Interviewer: Which surface of the target does the binder cover?

Designer: A mostly helical face of a methylated-DNA--protein-cysteine methyltransferase from Pezizomycotina, with several arginines beside a less polar patch. All structures and binding effects here are computed, not measured.

Interviewer: The target sequence is: MAVTQYQERVYGLLRQIPSGKISSYAALSKALDSSPRAVGGALRRNPFAPEVPCHRIICADGAIGGFLGEAQDAPSGINQKKKLDLLRGEGVLFDDKGYLIDKERWWFDFKP

The starting design, a 66-residue minibinder, is: MTIEEIREEMYRIVERMIREGKDFEQTMKPIDRLLAGLPDKIEDQLWDEFYDMFEKLLPEIEAEQN

Predicted starting complex, target first:
Amino acid sequence: MAVTQYQERVYGLLRQIPSGKISSYAALSKALDSSPRAVGGALRRNPFAPEVPCHRIICADGAIGGFLGEAQDAPSGINQKKKLDLLRGEGVLFDDKGYLIDKERWWFDFKP
Amino acid sequence: MTIEEIREEMYRIVERMIREGKDFEQTMKPIDRLLAGLPDKIEDQLWDEFYDMFEKLLPEIEAEQN
């Protein structure tokens, strides 16, 4: 499985997020000294989803975010619909506008 | 700039950075600046193209320099 060294750094940090918790593109990108758009690319290209939990990253304002295209068009197979399903299965719930309900789900304890 | 002009500039940046011995993360900095402000769908597409381009060009340029 050929992934870049940057992708390995991203995926290493993703593994730190506990099931039932979520973090943000902003927090992850800050831990990497990177940009949220570059992080988004690594998440979309994640060949280890969902075991490497790219679905646990949402927007800082609480919006679920995620790949808006069809799941088959992403190497990870994770689009926004599948992301929501995975998070619901972990107890992370969103309102009818797509915003995180329970603020206690936020987690920011990345160790880079 | 048109999308094709952006792709051409991205190629020039990636090639230059690799020849200068920069790694993937160092190369991402000018790419982030080049792609800033584009519509979200286009920027995401070009970031995916950047990943592929870097992976392809790195071994080709390293082979030329040996």
């Amino acid at each position: 499985m050929a992934v870049t060294q940057y992708q390995e750094r991203v995926y290493g940090l993703l593994r730190q997020i506990p099931s039932g918790k979520i973090s943000s593109y902003a927090a992850l990108s800050k831990a990497l000294d990177s940009s949220p758009r570059a992080v988004g690319g690594a998440l979309r290209r994640n060949p280890f989803a969902p075991e490497v939990p790219c679905h646990r990253i949402i927007c800082a304002d609480g919006a679920i975010g995620g790949f808006l295209g069809e799941a088959q068009d992403a190497p990870s197979g994770i689009n926004q619909k599948k992301k929501l399903d995975l998070l619901r299965g972990e107890g992370v719930l969103f309102d009818d506008k797509g915003y995180l309900i329970d603020k206690e789900r936020w987690w920011f304890d990345f160790k880079p | 700039m048109t999308i094709e002009e952006i792709r051409e500039e991205m190629y020039r940046i990636v090639e230059r950075m690799i020849r200068e011995g920069k790694d993937f993360e160092q190369t991402m900095k000018p790419i982030d600046r080049l792609l800033a402000g584009l519509p979200d769908k286009i920027e995401d597409q070009l970031w995916d193209e950047f990943y592929d381009m870097f992976e392809k060009l790195l071994p080709e340029i390293e082979a030329e320099q040996n």

How do they meet?

Designer: The binder's second helix sets F24, E25 and M28 against target Y6. Its third helix offers acidic residues to target R37, R44 and R45, with W47 and Y51 lying along the same target helix. Each variant is compared with the reference, the best design so far.

Interviewer: Characterise the binding outcome of V14->I/Y51->F.

Designer: Essentially unchanged binding is predicted. Binder position 14, in the first helix, makes no lasting target contact either way. F51 loses the tyrosine's hydrogen bonds to the backbone of target A38 and A42, but still lies against Q7, G41 and R45, suggesting the ring matters more than the hydroxyl. Neither replacement is kept.

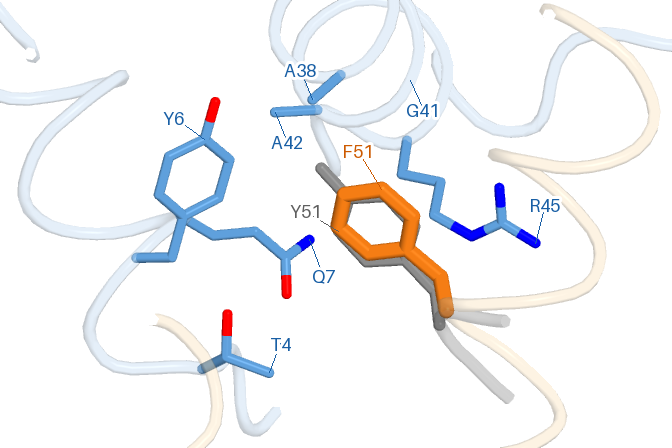
Y51->F near target Q7, A38, G41, A42 and R45, with the old side chain gray, the new one orange and target residues blue. Dashes in these pictures mark polar contacts in a single prediction; the text counts only contacts that most of the models share.

Interviewer: I'm worried F24->Y might wreck binding. Should I be?

Designer: Binding is predicted to worsen, yes. F24 rests against target T4 and Y6, whereas the tyrosine cannot be placed reliably. An added hydroxyl may be hard to accommodate there, though no contact shows why.

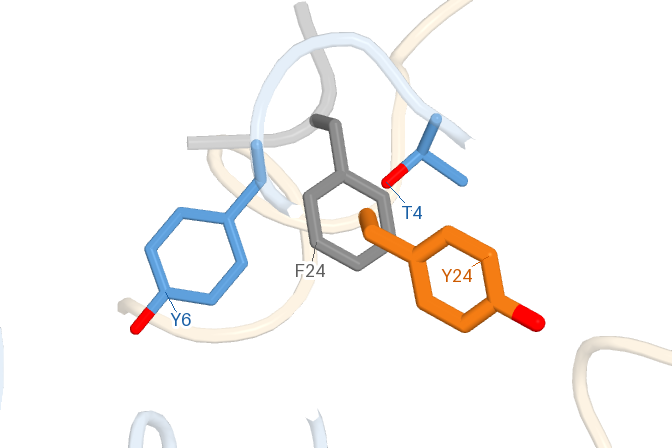
F24->Y beside target T4 and Y6.

Interviewer: How's binding affected by E55->Q?

Designer: It isn't, really, in the predictions. Binder E55, in the third helix, only grazes target Q7 and R45, and glutamine stays similarly peripheral. The charge seems to add little, and the reference stands.

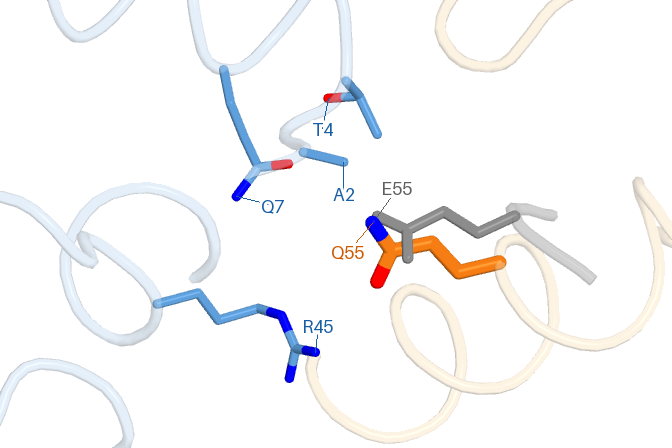
E55->Q with target A2, T4, Q7 and R45.

Interviewer: Is the interaction likely to be reinforced by W47->I?

Designer: Yes, likely reinforced, and this becomes the reference. Tryptophan touches target R37 and A38, isoleucine only R37. That arginine also trades its salt bridges with binder D40 and D44 for one with D32. A smaller hydrophobic side chain may let the neighbours settle better.

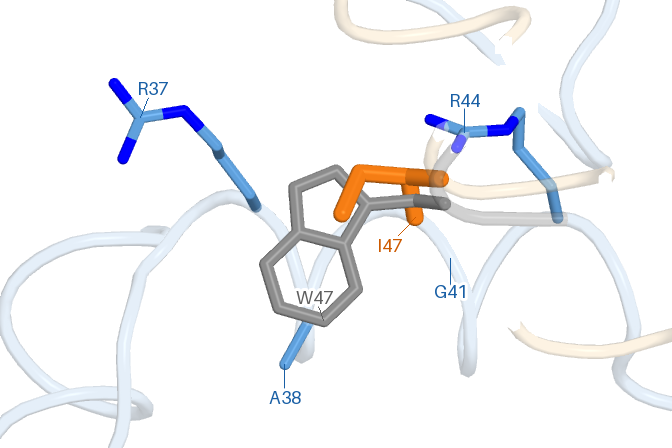
W47->I with target R37, A38, G41 and R44.

Interviewer: Tell me whether the E43->Q variant gains or loses affinity.

Designer: It gains predicted affinity and is carried forward. Binder Q43 still lies along target R37, with a hydrogen bond in place of the salt bridge. R37 returns from binder D32 to D40, and binder M28 reaches target S35. With other acids nearby, a neutral polar partner may suit this arginine better.

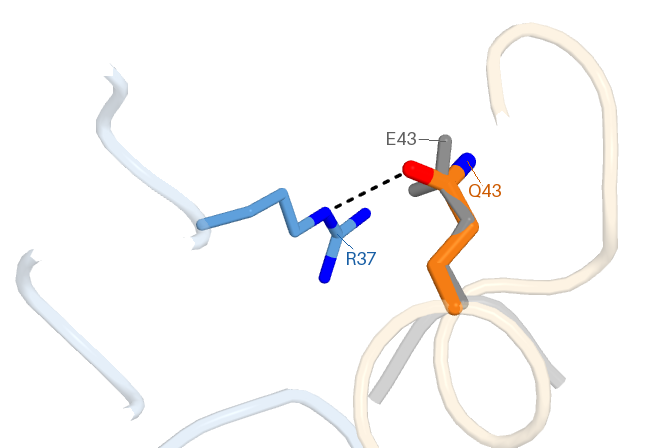
E43->Q beside target R37.

Interviewer: How would M28->I change the interaction?

Designer: It would strengthen it, by prediction, so I28 joins the reference. It retains methionine's contacts with target Y6 and A38 and gives up S35. A compact, less flexible side chain may fit better; the contacts alone don't explain the gain.

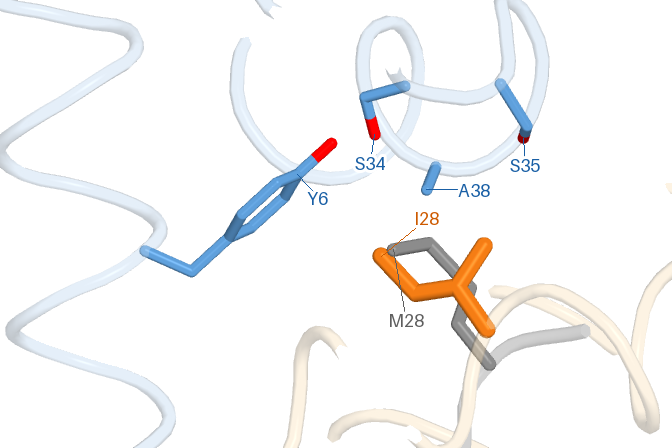
M28->I with target Y6, S34, S35 and A38.

Interviewer: Characterise the outcome of F24->M.

Designer: Severely impaired binding is predicted. In this reference, F24 covers target A2, V3 and Y6. Methionine keeps Y6 but meets T4 instead of the others. A flexible chain is probably a poor substitute for the flat ring.

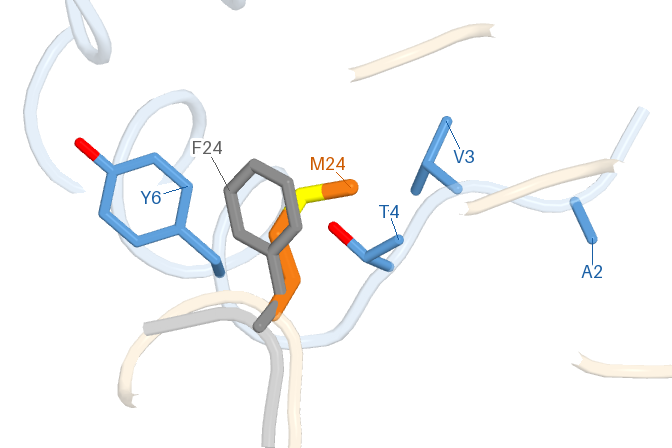
F24->M with target A2, V3, T4 and Y6.

Interviewer: Should I worry about D40->E?

Designer: No, it seems to leave predicted binding alone. The longer acid preserves the salt bridge and close contact with target R37, although binder Q43 no longer nestles against that arginine. Extra length appears tolerable, but D40 stays.

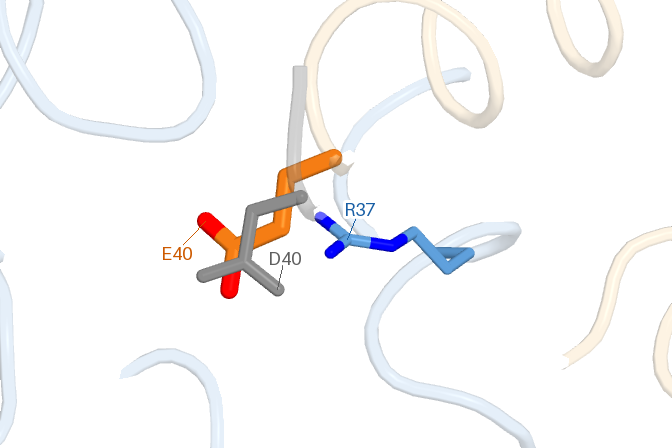
D40->E beside target R37.

Interviewer: How's binding affected by L35->Q?

Designer: Negatively, according to the predictions. Binder L35, in the second helix, has no persistent target contact, and glutamine merely brushes R37. The interface doesn't explain the loss; perhaps leucine supports the binder's own fold.

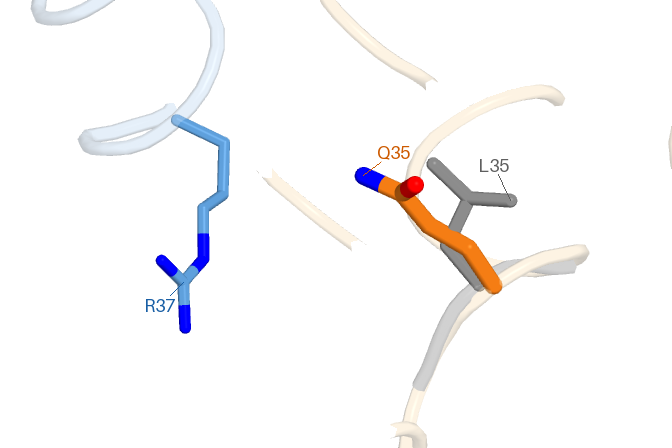
L35->Q near target R37.

Interviewer: Is Y51->Q/E55->Y likely to reinforce the interaction?

Designer: No, it is likely undermined, and badly. Binder Y51 fits against target V3, Q7, G41, A42 and R45, while glutamine makes only glancing contacts. Y55 reaches target T4 and Y6 but gives up V3 and the salt bridge E55 now makes with R45. I suspect the missing ring at 51, but either replacement could contribute.

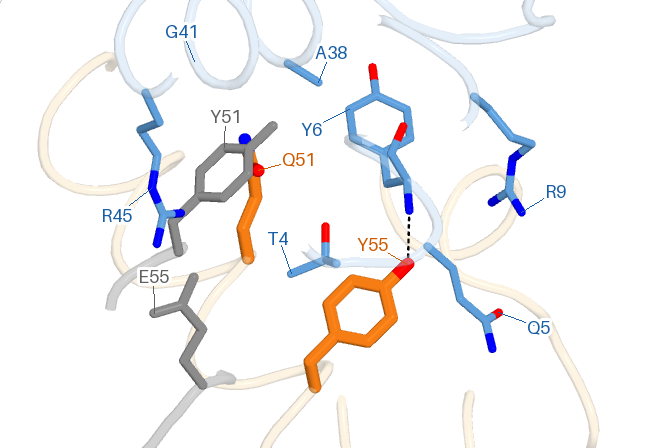
Y51->Q/E55->Y with target T4, Y6, A38, G41 and R45.

Interviewer: Does the Q43->L/D48->E variant gain or lose affinity?

Designer: It loses a great deal of predicted affinity. Binder L43 still touches target R37 but cannot hydrogen-bond to it. E48 extends its salt bridging from target R44 to R45, while binder D44 loses a backbone hydrogen bond with R44. The polar network may be disturbed, though the blame can't be divided.

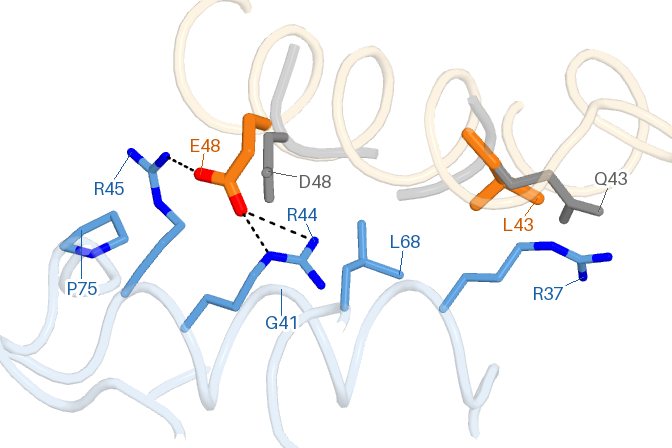
Q43->L/D48->E with target R37, R44 and R45.

Interviewer: How would E25->L/I28->V change the interaction?

Designer: The predictions say it would strengthen it, making this the reference. Binder L25 gives up the salt bridge to target R9 and lies against Y6 and S34. V28 releases Y6 and keeps A38. Binder K29 now pairs with target D33, and binder D32 meets S35. The second helix may sit closer to that target loop, but neither replacement can be credited alone.

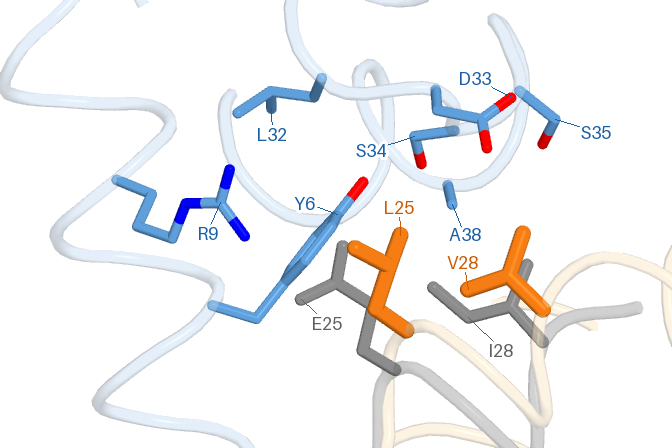
E25->L/I28->V with target Y6, R9, D33, S34, S35 and A38.

Interviewer: Characterise the outcome of D40->Q.

Designer: Greatly impaired binding is expected. Binder D40 holds target R37 through a salt bridge, a backbone hydrogen bond and close contact; glutamine holds nothing consistently. R37 also drops binder D44 and pairs with D32. Since glutamate was tolerated, the negative charge looks important.

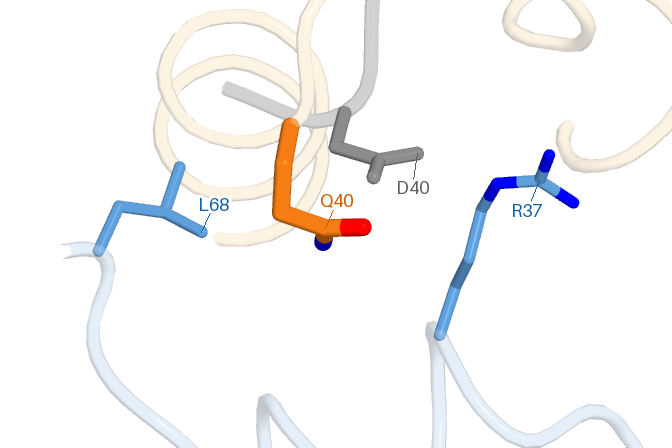
D40->Q with target R37 and L68.

Interviewer: I'm worried Y51->S might wreck binding. Should I be?

Designer: Yes, binding is predicted to worsen sharply. Tyrosine spans target V3, Q7, G41 and R45, and serine's placement is uncertain. Given the phenylalanine and glutamine variants, I infer that this site needs a broad aromatic surface, which a hydroxyl alone cannot supply.

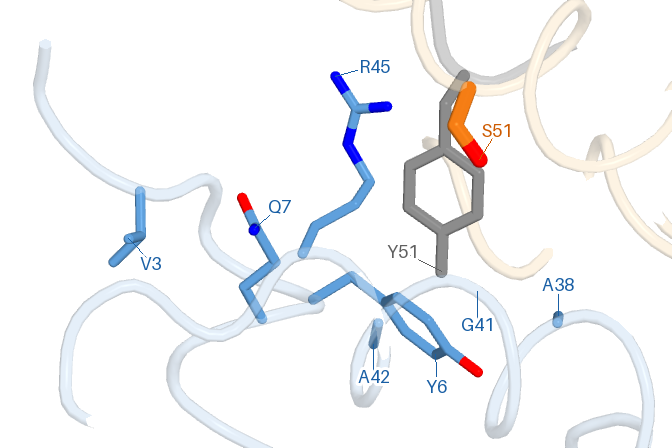
Y51->S with target V3, Q7, A38, G41, A42 and R45.

Interviewer: How's binding affected by F24->L?

Designer: Very negatively, as modelled. Leucine keeps target Y6 but trades V3 for T4, and binder D32 loses its snug contact with S35. A new salt bridge from binder D23 to target R9 doesn't compensate. Being hydrophobic is apparently not enough here.

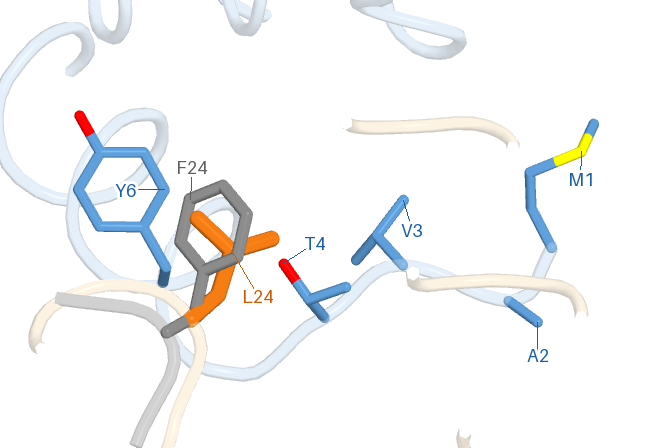
F24->L with target V3, T4 and Y6.

Interviewer: Is the interaction likely to be reinforced by L25->H/D48->Y?

Designer: No, likely much weakened. Binder H25 keeps target Y6 and swaps S34 for hydrogen bonds to the backbone of L32 and D33. Y48 meets target P75 but forfeits the salt bridge to R44. Binder D44 loses its own bridge to R44, and Q43 its hydrogen bond to R37. Loosening these arginines is a plausible cause, though the replacements aren't separated.

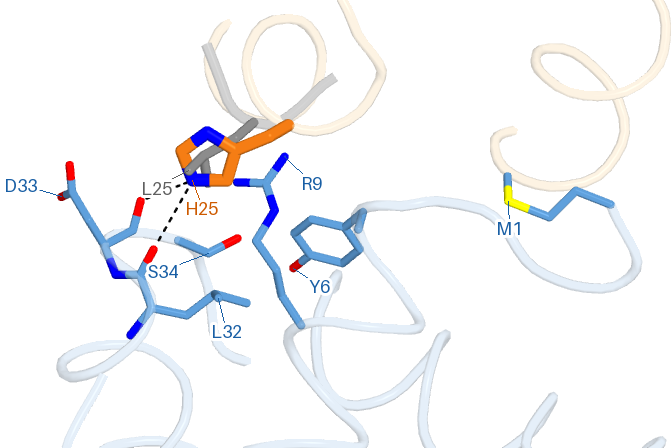
L25->H, one of the paired replacements, with target Y6, L32, D33 and S34.

Interviewer: On the current reference, does F24->M gain or lose affinity?

Designer: It again loses heavily in the predictions. Like leucine, methionine exchanges target V3 for T4, with the same shifts at binder D23 and D32. The preference for phenylalanine seems to survive the changes at neighbouring positions.

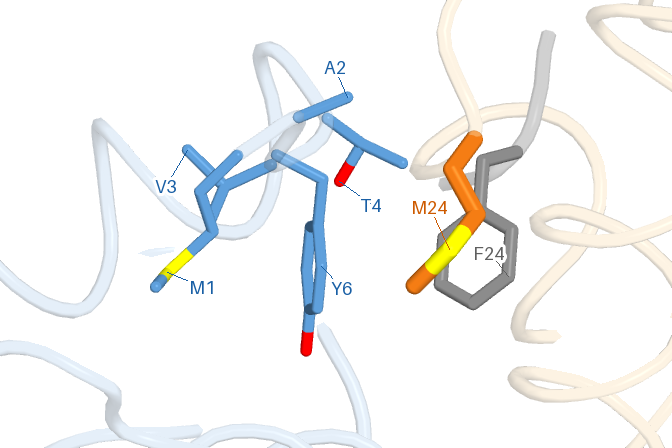
F24->M with target M1, A2, V3, T4 and Y6.

Interviewer: How would D32->P/I47->W change the interaction?

Designer: It would weaken it greatly, by prediction. Proline loses binder D32's hydrogen bond to target S35, scarcely reaching that residue, and may distort the second helix. W47 regains target A38, but it fared worse than isoleucine earlier. Both could contribute.

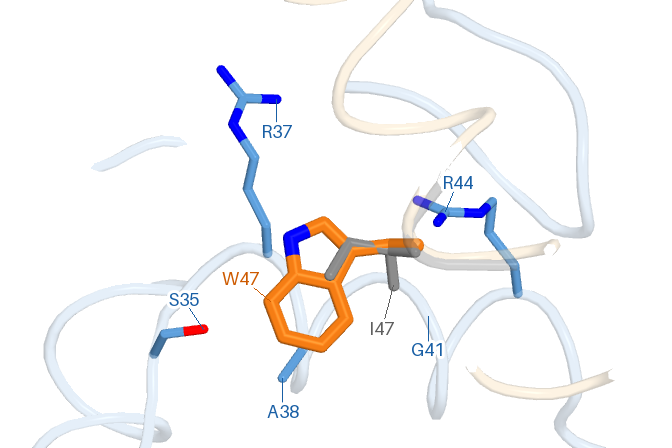
I47->W, one of the paired replacements, with target S35, R37 and A38.

Interviewer: Characterise the outcome of D23->V.

Designer: Predicted binding is about unchanged. Neither residue at this binder loop position keeps hold of the target, which probably explains the tolerance, although binder Y51 slips off target Q7. The reference stays.

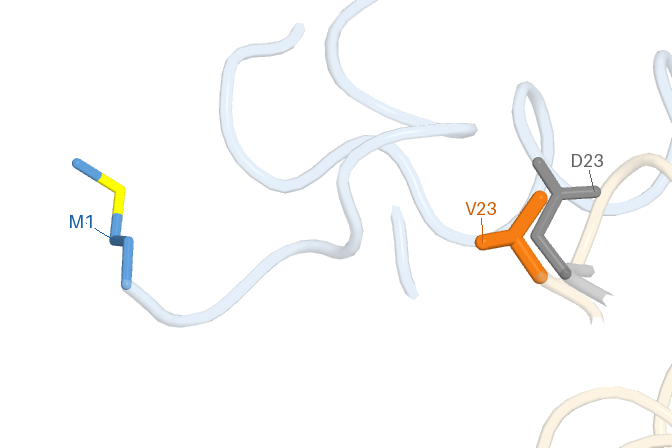
D23->V with target M1.

Interviewer: Which design is best overall?

Designer: The one carrying E25->L/M28->V/E43->Q/W47->I, predicted to bind far better than the start, with a confidently modelled interface.

Its sequence is: MTIEEIREEMYRIVERMIREGKDFLQTVKPIDRLLAGLPDKIQDQLIDEFYDMFEKLLPEIEAEQN

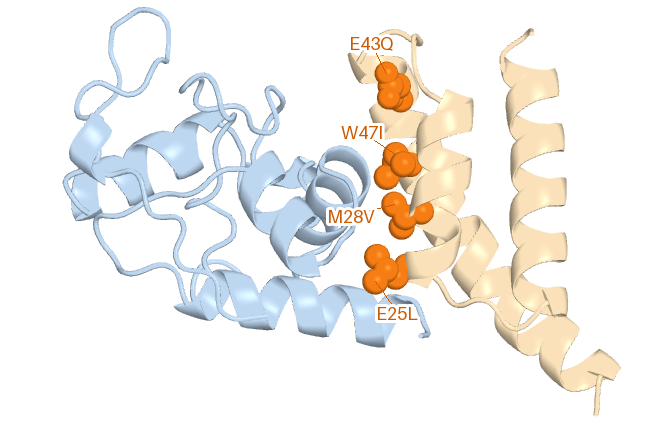
The final complex, with the target pale blue, the binder pale orange and side chains that differ from the start as orange spheres.

Interviewer: So what does this target want from a binder?

Designer: The predictions favor aromatic anchors: phenylalanine at binder 24 against target V3 and Y6, and tyrosine, or possibly phenylalanine, at 51 over G41 and its neighbours. Around target R37, they favor an acid at binder 40, a neutral amide at 43 and isoleucine at 47. Binder D44, D48 and D52 supply acidic partners for target R44 and R45, though their individual worth is not isolated. Along the second helix, the favored combination is leucine at 25 and valine at 28, with K29 and D32 engaging the target loop from D33 to S35.

They argue against tyrosine or nonaromatic side chains at binder 24, small polar ones at 51, losing the charge at 40, tryptophan at 47 and glutamine at 35. Proline at 32 is suspect too. Extra salt bridges alone are no promise of better predicted binding; the side chains also have to fit.